Designing a minibinder against an Acidimicrobiales NYN domain-containing protein

The target is a NYN domain-containing protein from an Acidimicrobiales bacterium, possibly one domain of a longer chain.
Target sequence: MPADRFVIVDADMLAGWRRPTSSLDQLHDAVGQLRRQEPDVGIAVVGDPALKWALPESEHDRLELDITSRSIVFAPAGTVGGHKGFISRCVETARDRGLSPVVLSDQAIPGAPLIRVRRDMAGQWVFDLDTVVTTTAAAVAAADAASHGGHHRRRGRR
Starting minibinder, 92 residues: MEEEETEEERERRRERRDREAFRIAMEVFKEYLEEGLEELLEENGEEGEEGNEELRRLLRWADNIDVDNFDVYNIVYRLYVKYIERLRRRRR

Computed backbone of the complex, before any changes:
Amino acid sequence: MPADRFVIVDADMLAGWRRPTSSLDQLHDAVGQLRRQEPDVGIAVVGDPALKWALPESEHDRLELDITSRSIVFAPAGTVGGHKGFISRCVETARDRGLSPVVLSDQAIPGAPLIRVRRDMAGQWVFDLDTVVTTTAAAVAAADAASHGGHHRRRGRR
Amino acid sequence: MEEEETEEERERRRERRDREAFRIAMEVFKEYLEEGLEELLEENGEEGEEGNEELRRLLRWADNIDVDNFDVYNIVYRLYVKYIERLRRRRR
């Protein structure tokens, strides 16, 4: 991944990935593996305040430590679109600063390439970067938008 | 083979990159939080003056959030608790 890129991590998606009850341990393990695989890429972990209530009560104190140690940033309660709306604003802000944000989540956020997760046969996290980027999509969408309204008419939720 | 960077130097470089990414998230956090606190101030108006003083203090702390001078636990915890409690009280 290019050195000017950074990853915004959807904490709620990772903590809850393939689980009936979200796990802070799972979130930490996945982020730790991402850091090892991408040692030169900055990482910001972003969550929804509701994540606390998806976690077992036994993990609540550790979540507060994550906040104070800068291991996670919560979108403020009531953010339109929840933490994904917050992440979308982070992408916009980063792009306005000339940075190259990438989002690790379960759905695409306009303006950033997407990293999807899976586990391999050994149970290790695999981070699949979708290199279809918004700048390429913007150029393609301009050509394609002659008939469909293009990317200024995104179907994702706001 | 001898590495050019020590482990300590590698950790500092990684921390700098994380700080750059984190700064963006914190700037957006401040914007959203300030907007929410300002909304509460407008809704409280003249009847909530003591509560408004607390909200103004929280706004000052939010304005001072940055990567280098940030006490994340105290600021985020106080703002989060107060903001949530204010929202819940409005529902009553």
């Amino acid at each position: 991944m290019p050195a000017d890129r950074f990853v915004i991590v959807d904490a709620d998606m990772l903590a809850g990935w393939r689980r009936p009850t979200s796990s802070l341990d799972q979130l930490h393990d996945a982020v730790g593996q991402l850091r090892r695989q991408e040692p030169d890429v900055g990482i910001a972990v972003v969550g929804d305040p509701a994540l606390k209530w998806a976690l077992p009560e036994s993990e609540h104190d550790r979540l507060e430590l994550d906040i104070t140690s800068r291991s996670i940033v919560f979108a403020p309660a009531g953010t339109v679109g929840g933490h994904k709306g917050f992440i979308s604003r982070c992408v916009e802000t980063a792009r306005d600063r000339g940075l190259s944000p990438v989002v690790l989540s379960d759905q695409a956020i306009p303006g950033a390439p997407l990293i999807r997760v899976r586990r391999d046969m050994a149970g290790q996290w695999v981070f699949d970067l979708d290199t279809v980027v918004t700048t390429t999509a913007a150029a393609v969408a301009a050509a394609d938008a002659a008939s469909h309204g293009g990317h200024h008419r995104r179907r994702g939720r706001r | 083979m001898e590495e050019e960077e020590t482990e300590e130097e590698r950790e500092r470089r990684r921390e700098r990159r994380d700080r750059e990414a984190f700064r963006i998230a914190m700037e957006v956090f401040k914007e959203y939080l300030e907007e929410g606190l300002e909304e509460l101030l407008e809704e409280n108006g003249e009847e909530g003056e003591e509560g408004n003083e607390e909200l103004r203090r929280l706004l000052r702390w939010a304005d001072n959030i940055d990567v280098d001078n940030f006490d994340v636990y105290n600021i985020v915890y106080r703002l989060y608790v107060k903001y949530i409690e204010r929202l819940r009280r409005r529902r009553r």
Every structure here is computed, and so is every binding effect: these are predictions, not measurements.

Problem: The starting design is the first baseline. Binder Asp18, on helix 1, forms a salt bridge with target Arg35 and hydrogen-bonds through its side chain to the backbone of target Ile43. Leu33, also on helix 1, grazes target Pro76, and Tyr73 on helix 3 has no steady contact. What happens with Asp18→Ile, Leu33→Ile and Tyr73→His together?

Solution: The trio underperforms in silico, and the baseline stays. Ile18 only brushes target Gly42 and Ile43. Ile33 sits more firmly against Pro76, and His73 reaches target Val73 and the backbone of Phe74. Those gains don't compensate, perhaps because a greasy side chain cannot pair with the charge on Arg35.

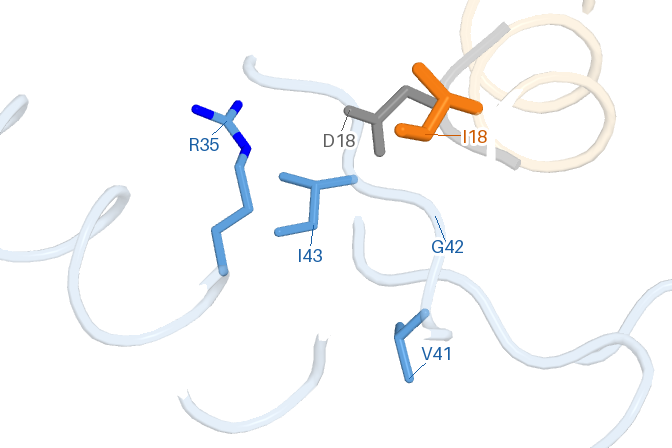
Close-up of Asp18→Ile with target Arg35, Val41, Gly42 and Ile43; the old side chain is gray, the new one orange and the target's residues blue. In every panel, a dashed line is a polar contact in that particular model; the description keeps to bonds found in a majority of the models.

Problem: Ala25, midway along helix 1, rests on target Val73, and Phe70 on helix 3 lies against target Arg70. Tyr73 is still without a steady partner. The round tries Ala25→Phe, Phe70→Asp and Tyr73→Thr. Does a large ring at position 25 help, and can an acid at 70 find the arginine?

Solution: Predicted affinity falls, so nothing is carried forward. Phe25 does touch Val73 and adds target Phe86, but neighboring Phe29 loses its own contact with Phe86. Asp70 finds no steady partner, and Thr73 only grazes Arg70. A likely reason is that the short Asp gives up the contact Phe70 had without gaining a charge pair.

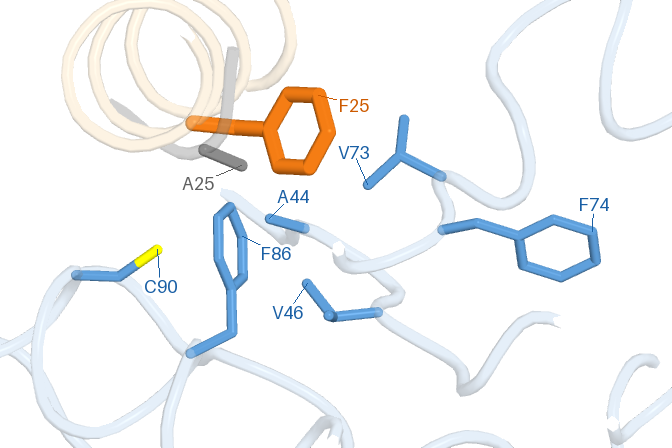
Close-up of Ala25→Phe with target Ala44, Val46, Val73, Phe74, Phe86 and Cys90.

Problem: Position 25 comes up again, now as Ala25→Leu. With it come Val28→Thr, where Val28 on helix 1 lies against target Phe86, Arg89 and Cys90, and Asp63→Glu on helix 2, away from the target. What does a mid-sized greasy side chain do here, and what does a hydroxyl add next to it?

Solution: The predicted effect is positive, and all three swaps join the baseline. Leu25 now contacts target Ala44, Val46, Val73 and Cys90. Thr28 keeps Val28's three neighbors and adds a hydrogen bond with target Thr93. Glu63 still touches nothing. Tyr73, unchanged, now reaches Val73. The likely gain is a better-filled greasy patch plus one polar contact, though the round cannot divide the credit.

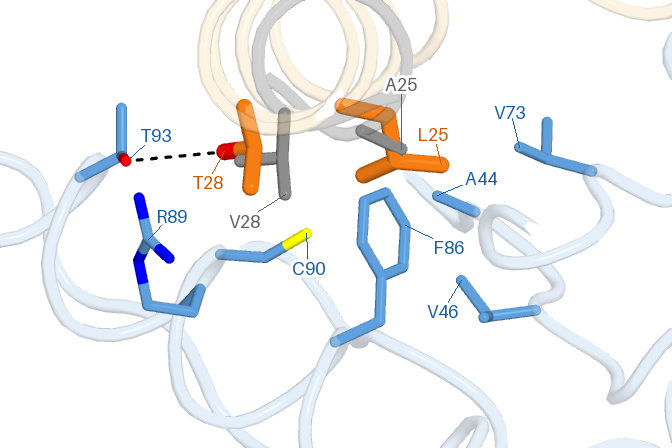
Close-up of Val28→Thr and Ala25→Leu with target Ala44, Val46, Val73, Phe86, Arg89, Cys90 and Thr93.

Problem: In the new baseline, Arg17 on helix 1 hydrogen-bonds to the backbone of target Ala3 and lies on Val41. Asp18 still holds Arg35 and the Ile43 backbone, while Tyr73 contacts Val73 and hydrogen-bonds to the backbone of Phe74. Now consider Arg17→Ile, Asp18→Arg and Tyr73→Phe. How much does the charge at position 18 matter?

Solution: The round is predicted to destabilize the complex by a wide margin, and the baseline holds. The model no longer places the binder reliably, so there are no new contacts worth reading. One plausible factor is that Arg18 would put a positive charge where Asp18 had met the positive Arg35, but the three swaps can't be separated.

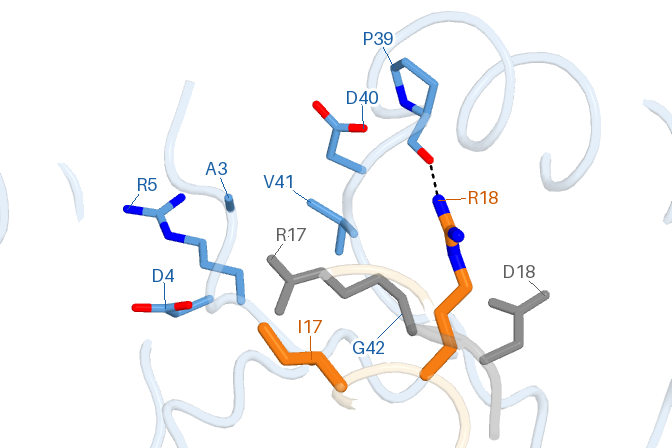
Close-up of Arg17→Ile and Asp18→Arg with target Ala3, Asp4, Arg5, Pro39, Asp40, Val41 and Gly42.

Problem: Phe29 on helix 1 lies against target Pro76 and Phe86. On helix 3, Phe70 covers target Arg70 and bonds to it through its own backbone, while Glu85 has no steady contact. The swaps are Phe29→His, Phe70→Glu and Glu85→Lys. Can more polar side chains serve a surface that greasy ones already cover?

Solution: In silico, this version outperforms the baseline and replaces it. His29 keeps Pro76 and Phe86 and adds a side-chain hydrogen bond to the backbone of Phe74. Glu70 keeps its place on Arg70 and adds a salt bridge. Lys85 now rests on target Ala77. The probable theme is polar contacts added without giving up packing, with credit shared among the three.

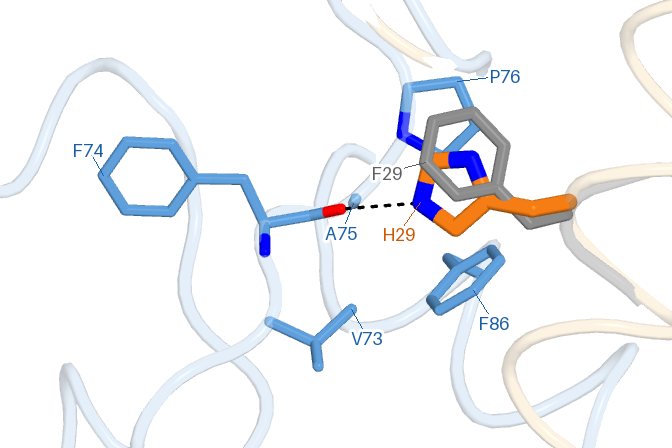
Close-up of Phe29→His with target Val73, Phe74, Ala75, Pro76 and Phe86.

Problem: Suppose the new acid is reversed: Glu70→Arg. Alongside it come Tyr73→Thr, removing a ring that touches target Arg70 and Val73 and bonds to the Phe74 backbone, and Asn74→Thr on helix 3, where Asn74 only skims target Thr68. What becomes of this corner?

Solution: It weakens: predicted affinity falls, and the swaps are dropped. Arg70 of the binder still lies against Arg70 of the target, but the salt bridge is gone. Thr73 merely grazes that same target arginine, and Thr74 does no more than Asn74 did. Two positive side chains facing each other is a likely cost, as is the lost tyrosine.

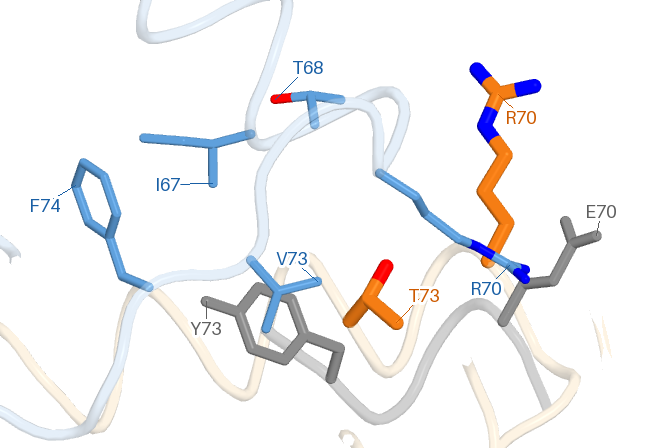
Close-up of Tyr73→Thr and Glu70→Arg with target Ile67, Thr68, Arg70, Val73 and Phe74.

Problem: The same Asn74 can instead become an acid, Asn74→Asp. Two trims on helix 3 accompany it, Val81→Ala and Ile84→Val, at positions with no steady target contact. Is there room for another negative charge near target Arg70?

Solution: There seems to be, since the round is predicted to stabilize the complex, and its swaps are carried forward. Asp74 forms a salt bridge with Arg70, although Glu70 gives up its own, so the pairing moves rather than doubles. His29 also gains target Ala75. Ala81 and Val84 remain without contacts. The better-placed charge may explain the gain, but the trims came along with it.

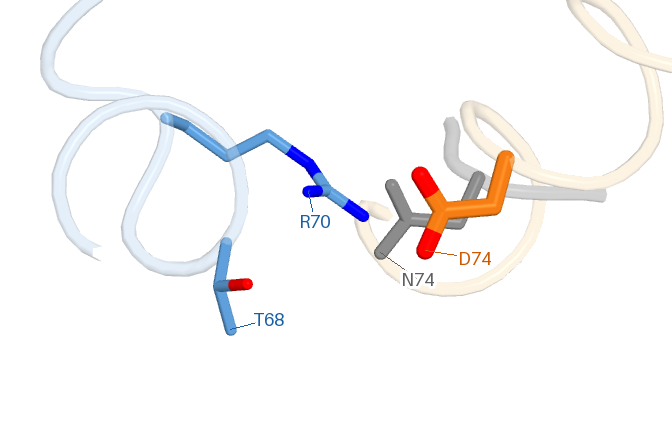
Close-up of Asn74→Asp with target Thr68 and Arg70.

Problem: What if large aromatic rings replace residues that already have polar partners? The round makes Asp18→Trp and Tyr73→Trp, and swaps Lys85, which rests on Ala77, by Lys85→Val. Asp18 still pairs with Arg35 and the Ile43 backbone; Tyr73 still holds Arg70, Val73 and the Phe74 backbone.

Solution: The predicted effect is strongly negative, and the baseline is kept. Trp18 leaves Arg35 and lies on Arg70 instead. Trp73 touches target Ile67 and Arg70 but loses Val73 and the Phe74 backbone, and Val85 only skims Ala77 and Gly78. Size, it appears, does not replace the lost polar partners.

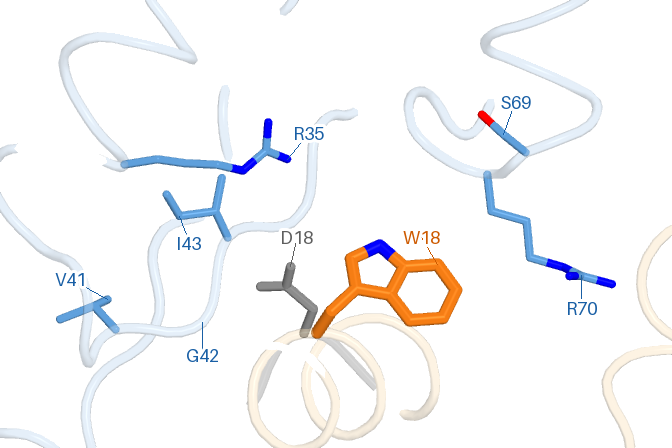
Close-up of Asp18→Trp with target Arg35, Val41, Gly42, Ile43, Ser69 and Arg70.

Problem: Arg17 now hydrogen-bonds to the backbone of target Ala3 and Asp40 and lies on Ala3 and Val41. Asp71 on helix 3 skims Arg70, and Tyr80, also on helix 3, lies on Pro76. How does the design take Arg17→Met, Asp71→Phe and Tyr80→Ile?

Solution: It underperforms the baseline in silico, which therefore stands. Met17 shifts to target Asp4 and Arg5, Phe71 has no steady contact, and Ile80 stays on Pro76. Elsewhere, Glu31 picks up Thr93 and Arg97, yet His29 loses Ala75. The likeliest loss is at position 17, where methionine cannot make arginine's side-chain hydrogen bonds.

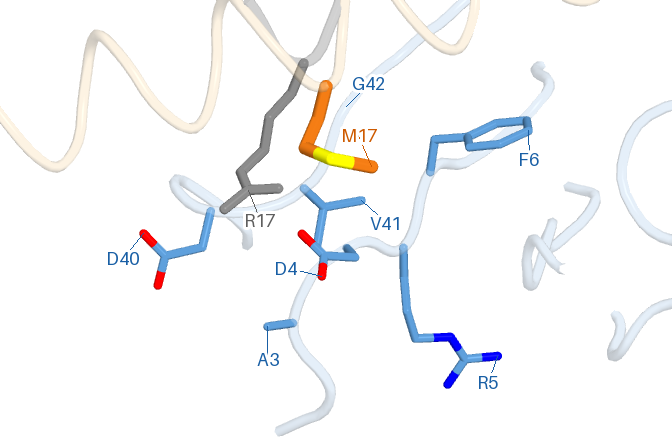
Close-up of Arg17→Met with target Ala3, Asp4, Arg5, Phe6, Asp40, Val41 and Gly42.

Problem: If charge is what counts at position 18, a longer acid might do. The round pairs Asp18→Glu with Tyr73→Ala and with Arg91→Gln, in a loop away from the target. Does keeping the charge suffice?

Solution: Not in this company: predicted affinity falls sharply, and the baseline remains. Glu18 keeps the salt bridge with Arg35 but loses the bond to the Ile43 backbone. Ala73 only grazes Arg70, and Lys85 drops Ala77. Removing the tyrosine's bulk and hydroxyl probably hurts, but Glu18 may share the blame.

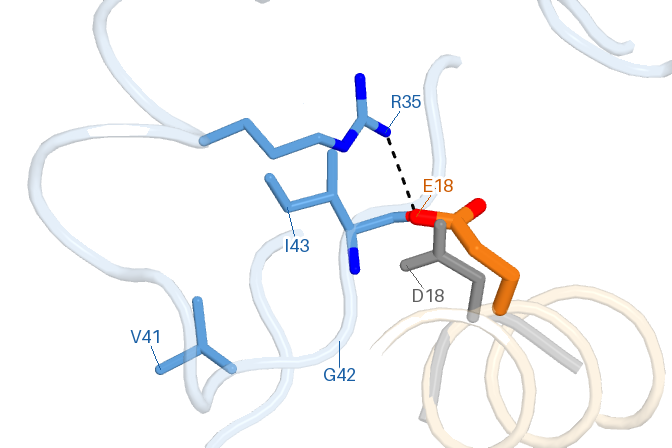
Close-up of Asp18→Glu with target Arg35, Val41, Gly42 and Ile43.

Problem: Ile24 on helix 1 fits among target Phe6, Cys90, Thr93, Ala94 and Leu99. Nearby Glu27 touches Thr93 and forms a salt bridge with Arg97. What follows from Ile24→Gln and Glu27→Leu, joined by Asp18→Thr?

Solution: A large predicted loss follows, and none of the swaps is kept. Gln24 holds only Phe6 and Leu99 and forms a hydrogen bond with Arg97. Leu27 lies on Arg97 without a charge to offer, and Thr18 just brushes Gly42 and Ile43. The likely trouble is a polar group in a greasy pocket and charge pairs removed beside it.

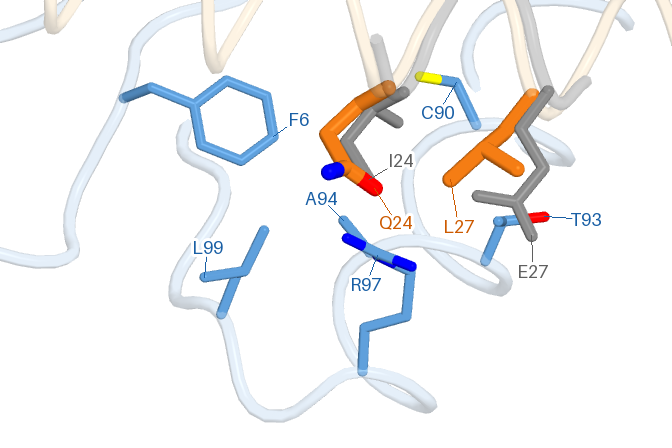
Close-up of Ile24→Gln and Glu27→Leu with target Phe6, Cys90, Thr93, Ala94, Arg97 and Leu99.

Problem: Glu31 on helix 1 forms a salt bridge with target Arg89. The round reverses its charge with Glu31→Arg and makes two charged neighbors greasy, Arg17→Ile and Asp18→Phe. Can the helix find new partners?

Solution: Only in part. The design is predicted to bind less well than the baseline, which is retained. Arg31 does find an acid, target Asp96, and touches Thr93. Ile17 merely skims Asp40 and Gly42, Phe18 has no steady contact, and Leu25 loses Cys90. One new salt bridge probably cannot repay the polar contacts given up at 17 and 18.

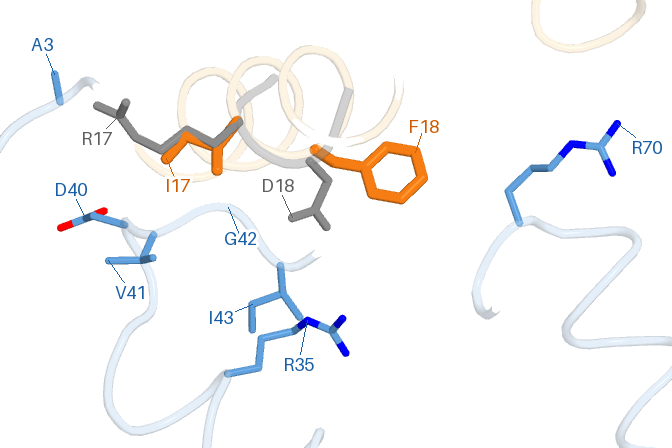
Close-up of Arg17→Ile and Asp18→Phe with target Ala3, Arg35, Asp40, Val41, Gly42, Ile43 and Arg70.

Problem: Now Glu31 is shortened rather than reversed, by Glu31→Ser. Tyr80→Asp replaces the ring on Pro76 with an acid, and Lys85→Arg keeps the positive charge near Ala77. Which contacts survive?

Solution: Few of them do, and the predicted effect is negative; the baseline is unchanged. Ser31 barely meets Arg89, and Asp80 just skims Pro76 and Ala77. Arg85 stays on Ala77 as Lys85 did. The smaller side chains at 31 and 80 likely leave target surface uncovered, and the round cannot say which matters more.

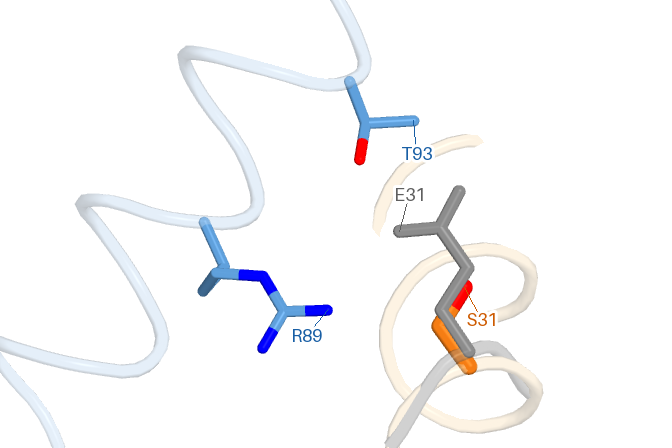
Close-up of Glu31→Ser with target Arg89 and Thr93.

Problem: Leu25 lies among Ala44, Val46, Val73 and Cys90 of the target. What does an acid do there? The round combines Leu25→Glu with Tyr80→Phe, which removes a hydroxyl over Pro76, and Arg88→Lys on helix 3, near target Gly78.

Solution: The complex is predicted to be strongly destabilized, and the baseline survives. Glu25 keeps Ala44 and Val73 but loses Val46 and Cys90. Phe80 stays on Pro76, and Lys88 gains a firmer hold on Gly78. Asp18 also loses its bond to the Ile43 backbone. A charged group among greasy neighbors is the probable main cost.

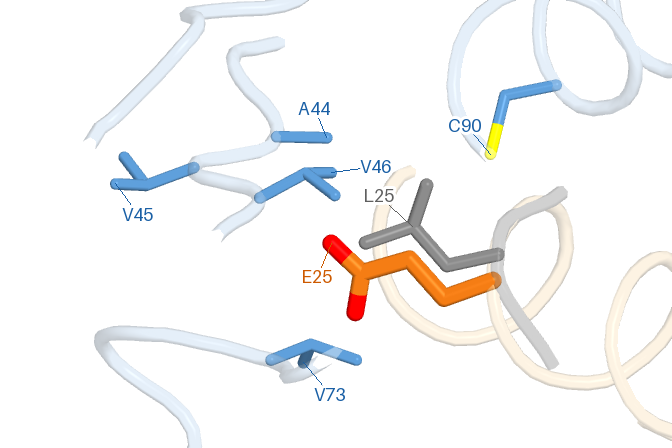
Close-up of Leu25→Glu with target Ala44, Val45, Val46, Val73 and Cys90.

Problem: Glu27 pairs with target Arg97. Reverse it with Glu27→Lys, and on helix 3 make two acids that now only skim Arg70 greasy, Glu70→Val and Asp71→Leu. Is this corner as sensitive as the others?

Solution: Apparently not: predicted affinity is essentially unchanged, and the baseline is kept. Lys27 still touches Thr93 and Arg97, though with like charges close together. Val70 bonds to Arg70 through its backbone, Leu71 skims it as before, and Tyr77 gains Pro76. The contacts don't show why losing the salt bridge costs so little; the other swaps may offset it.

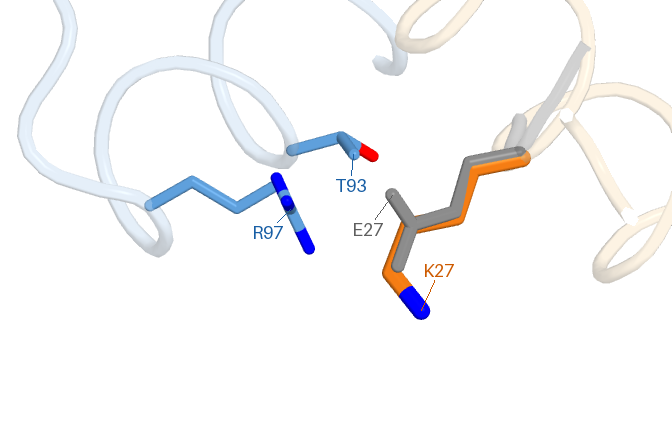
Close-up of Glu27→Lys with target Thr93 and Arg97.

Problem: How exact is the fit at position 24? Ile24→Leu changes only the shape of a greasy side chain. It arrives with Tyr73→Leu and Arg91→Thr in the distant loop.

Solution: The round underperforms badly in silico, and the baseline stays. Leu24 keeps Phe6, Thr93 and Ala94 but loses Cys90 and Leu99. Leu73 has no steady contact, although Tyr77 takes up a bond to the Phe74 backbone. Losing the tyrosine's ring and hydroxyl is a likely cause, with the poorer fit at 24 a possible second.

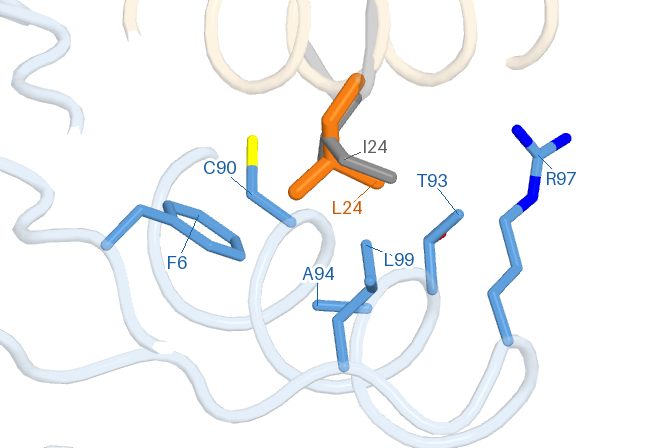
Close-up of Ile24→Leu with target Phe6, Cys90, Thr93, Ala94, Arg97 and Leu99.

Problem: Finally, Tyr73 is left alone while two acids change length: Asp18→Glu and Glu27→Asp. Lys85→Met removes a charge above Ala77. Does acid length matter when the charge is preserved?

Solution: It may, since this version is predicted to bind less well than the baseline, which is not replaced. Glu18 keeps Arg35 and lies on Gly42 and Ile43, but lacks the bond to the Ile43 backbone. Asp27 keeps Arg97 and loses Thr93, while Met85 still covers Ala77. The missing backbone bond is a reasonable suspect, not an isolated cause.

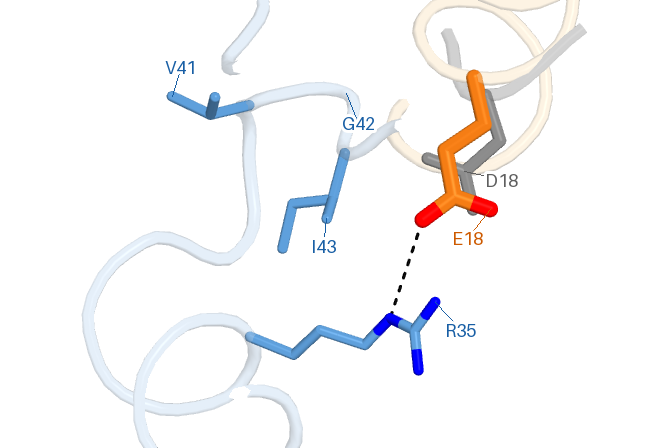
Close-up of Asp18→Glu with target Arg35, Val41, Gly42 and Ile43.

The best design overall is the baseline set by the round with Asn74→Asp, and its predicted gain over the start is large. It carries Ala25→Leu, Val28→Thr, Phe29→His, Asp63→Glu, Phe70→Glu, Asn74→Asp, Val81→Ala, Ile84→Val and Glu85→Lys.
Final minibinder: MEEEETEEERERRRERRDREAFRILMETHKEYLEEGLEELLEENGEEGEEGNEELRRLLRWAENIDVDNEDVYDIVYRLYAKYVKRLRRRRR

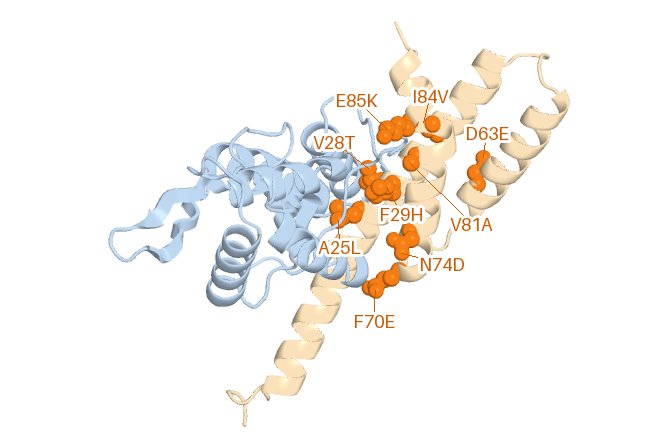
The whole final complex, with the target in pale blue, the binder in pale orange and the side chains that differ from the start as orange spheres.

What does this target want from a binder? The predictions favor a first helix that is greasy in the middle and charged around it. Position 24 favors Ile, and position 25 favors Leu; Gln or Leu at 24, and Phe or Glu at 25, appear only in losing rounds. Position 18 favors Asp, which meets both Arg35 and the Ile43 backbone. Six other residues there all sit in losing rounds, including Glu, which keeps only the salt bridge. Arg17 and Glu31 also look worth keeping, while Glu27 seems more tolerant. Thr28 and His29 suit spots where a side chain can pack and hydrogen-bond at once.

On the third helix, the predictions favor Tyr at 73, touching Arg70 and Val73 and bonding to the Phe74 backbone, and an acid at 74 facing Arg70. Tyr80 over Pro76 is best left alone. Position 70 is less clear: Glu came in with a gain, but Val in its place made no clear difference once Asp74 was present. What to avoid is a positive charge facing Arg35 or Arg70, a polar or charged group in the greasy pocket, and bulk that displaces a hydrogen bond. Because the swaps came in threes, these remain computed tendencies, to be tested one at a time.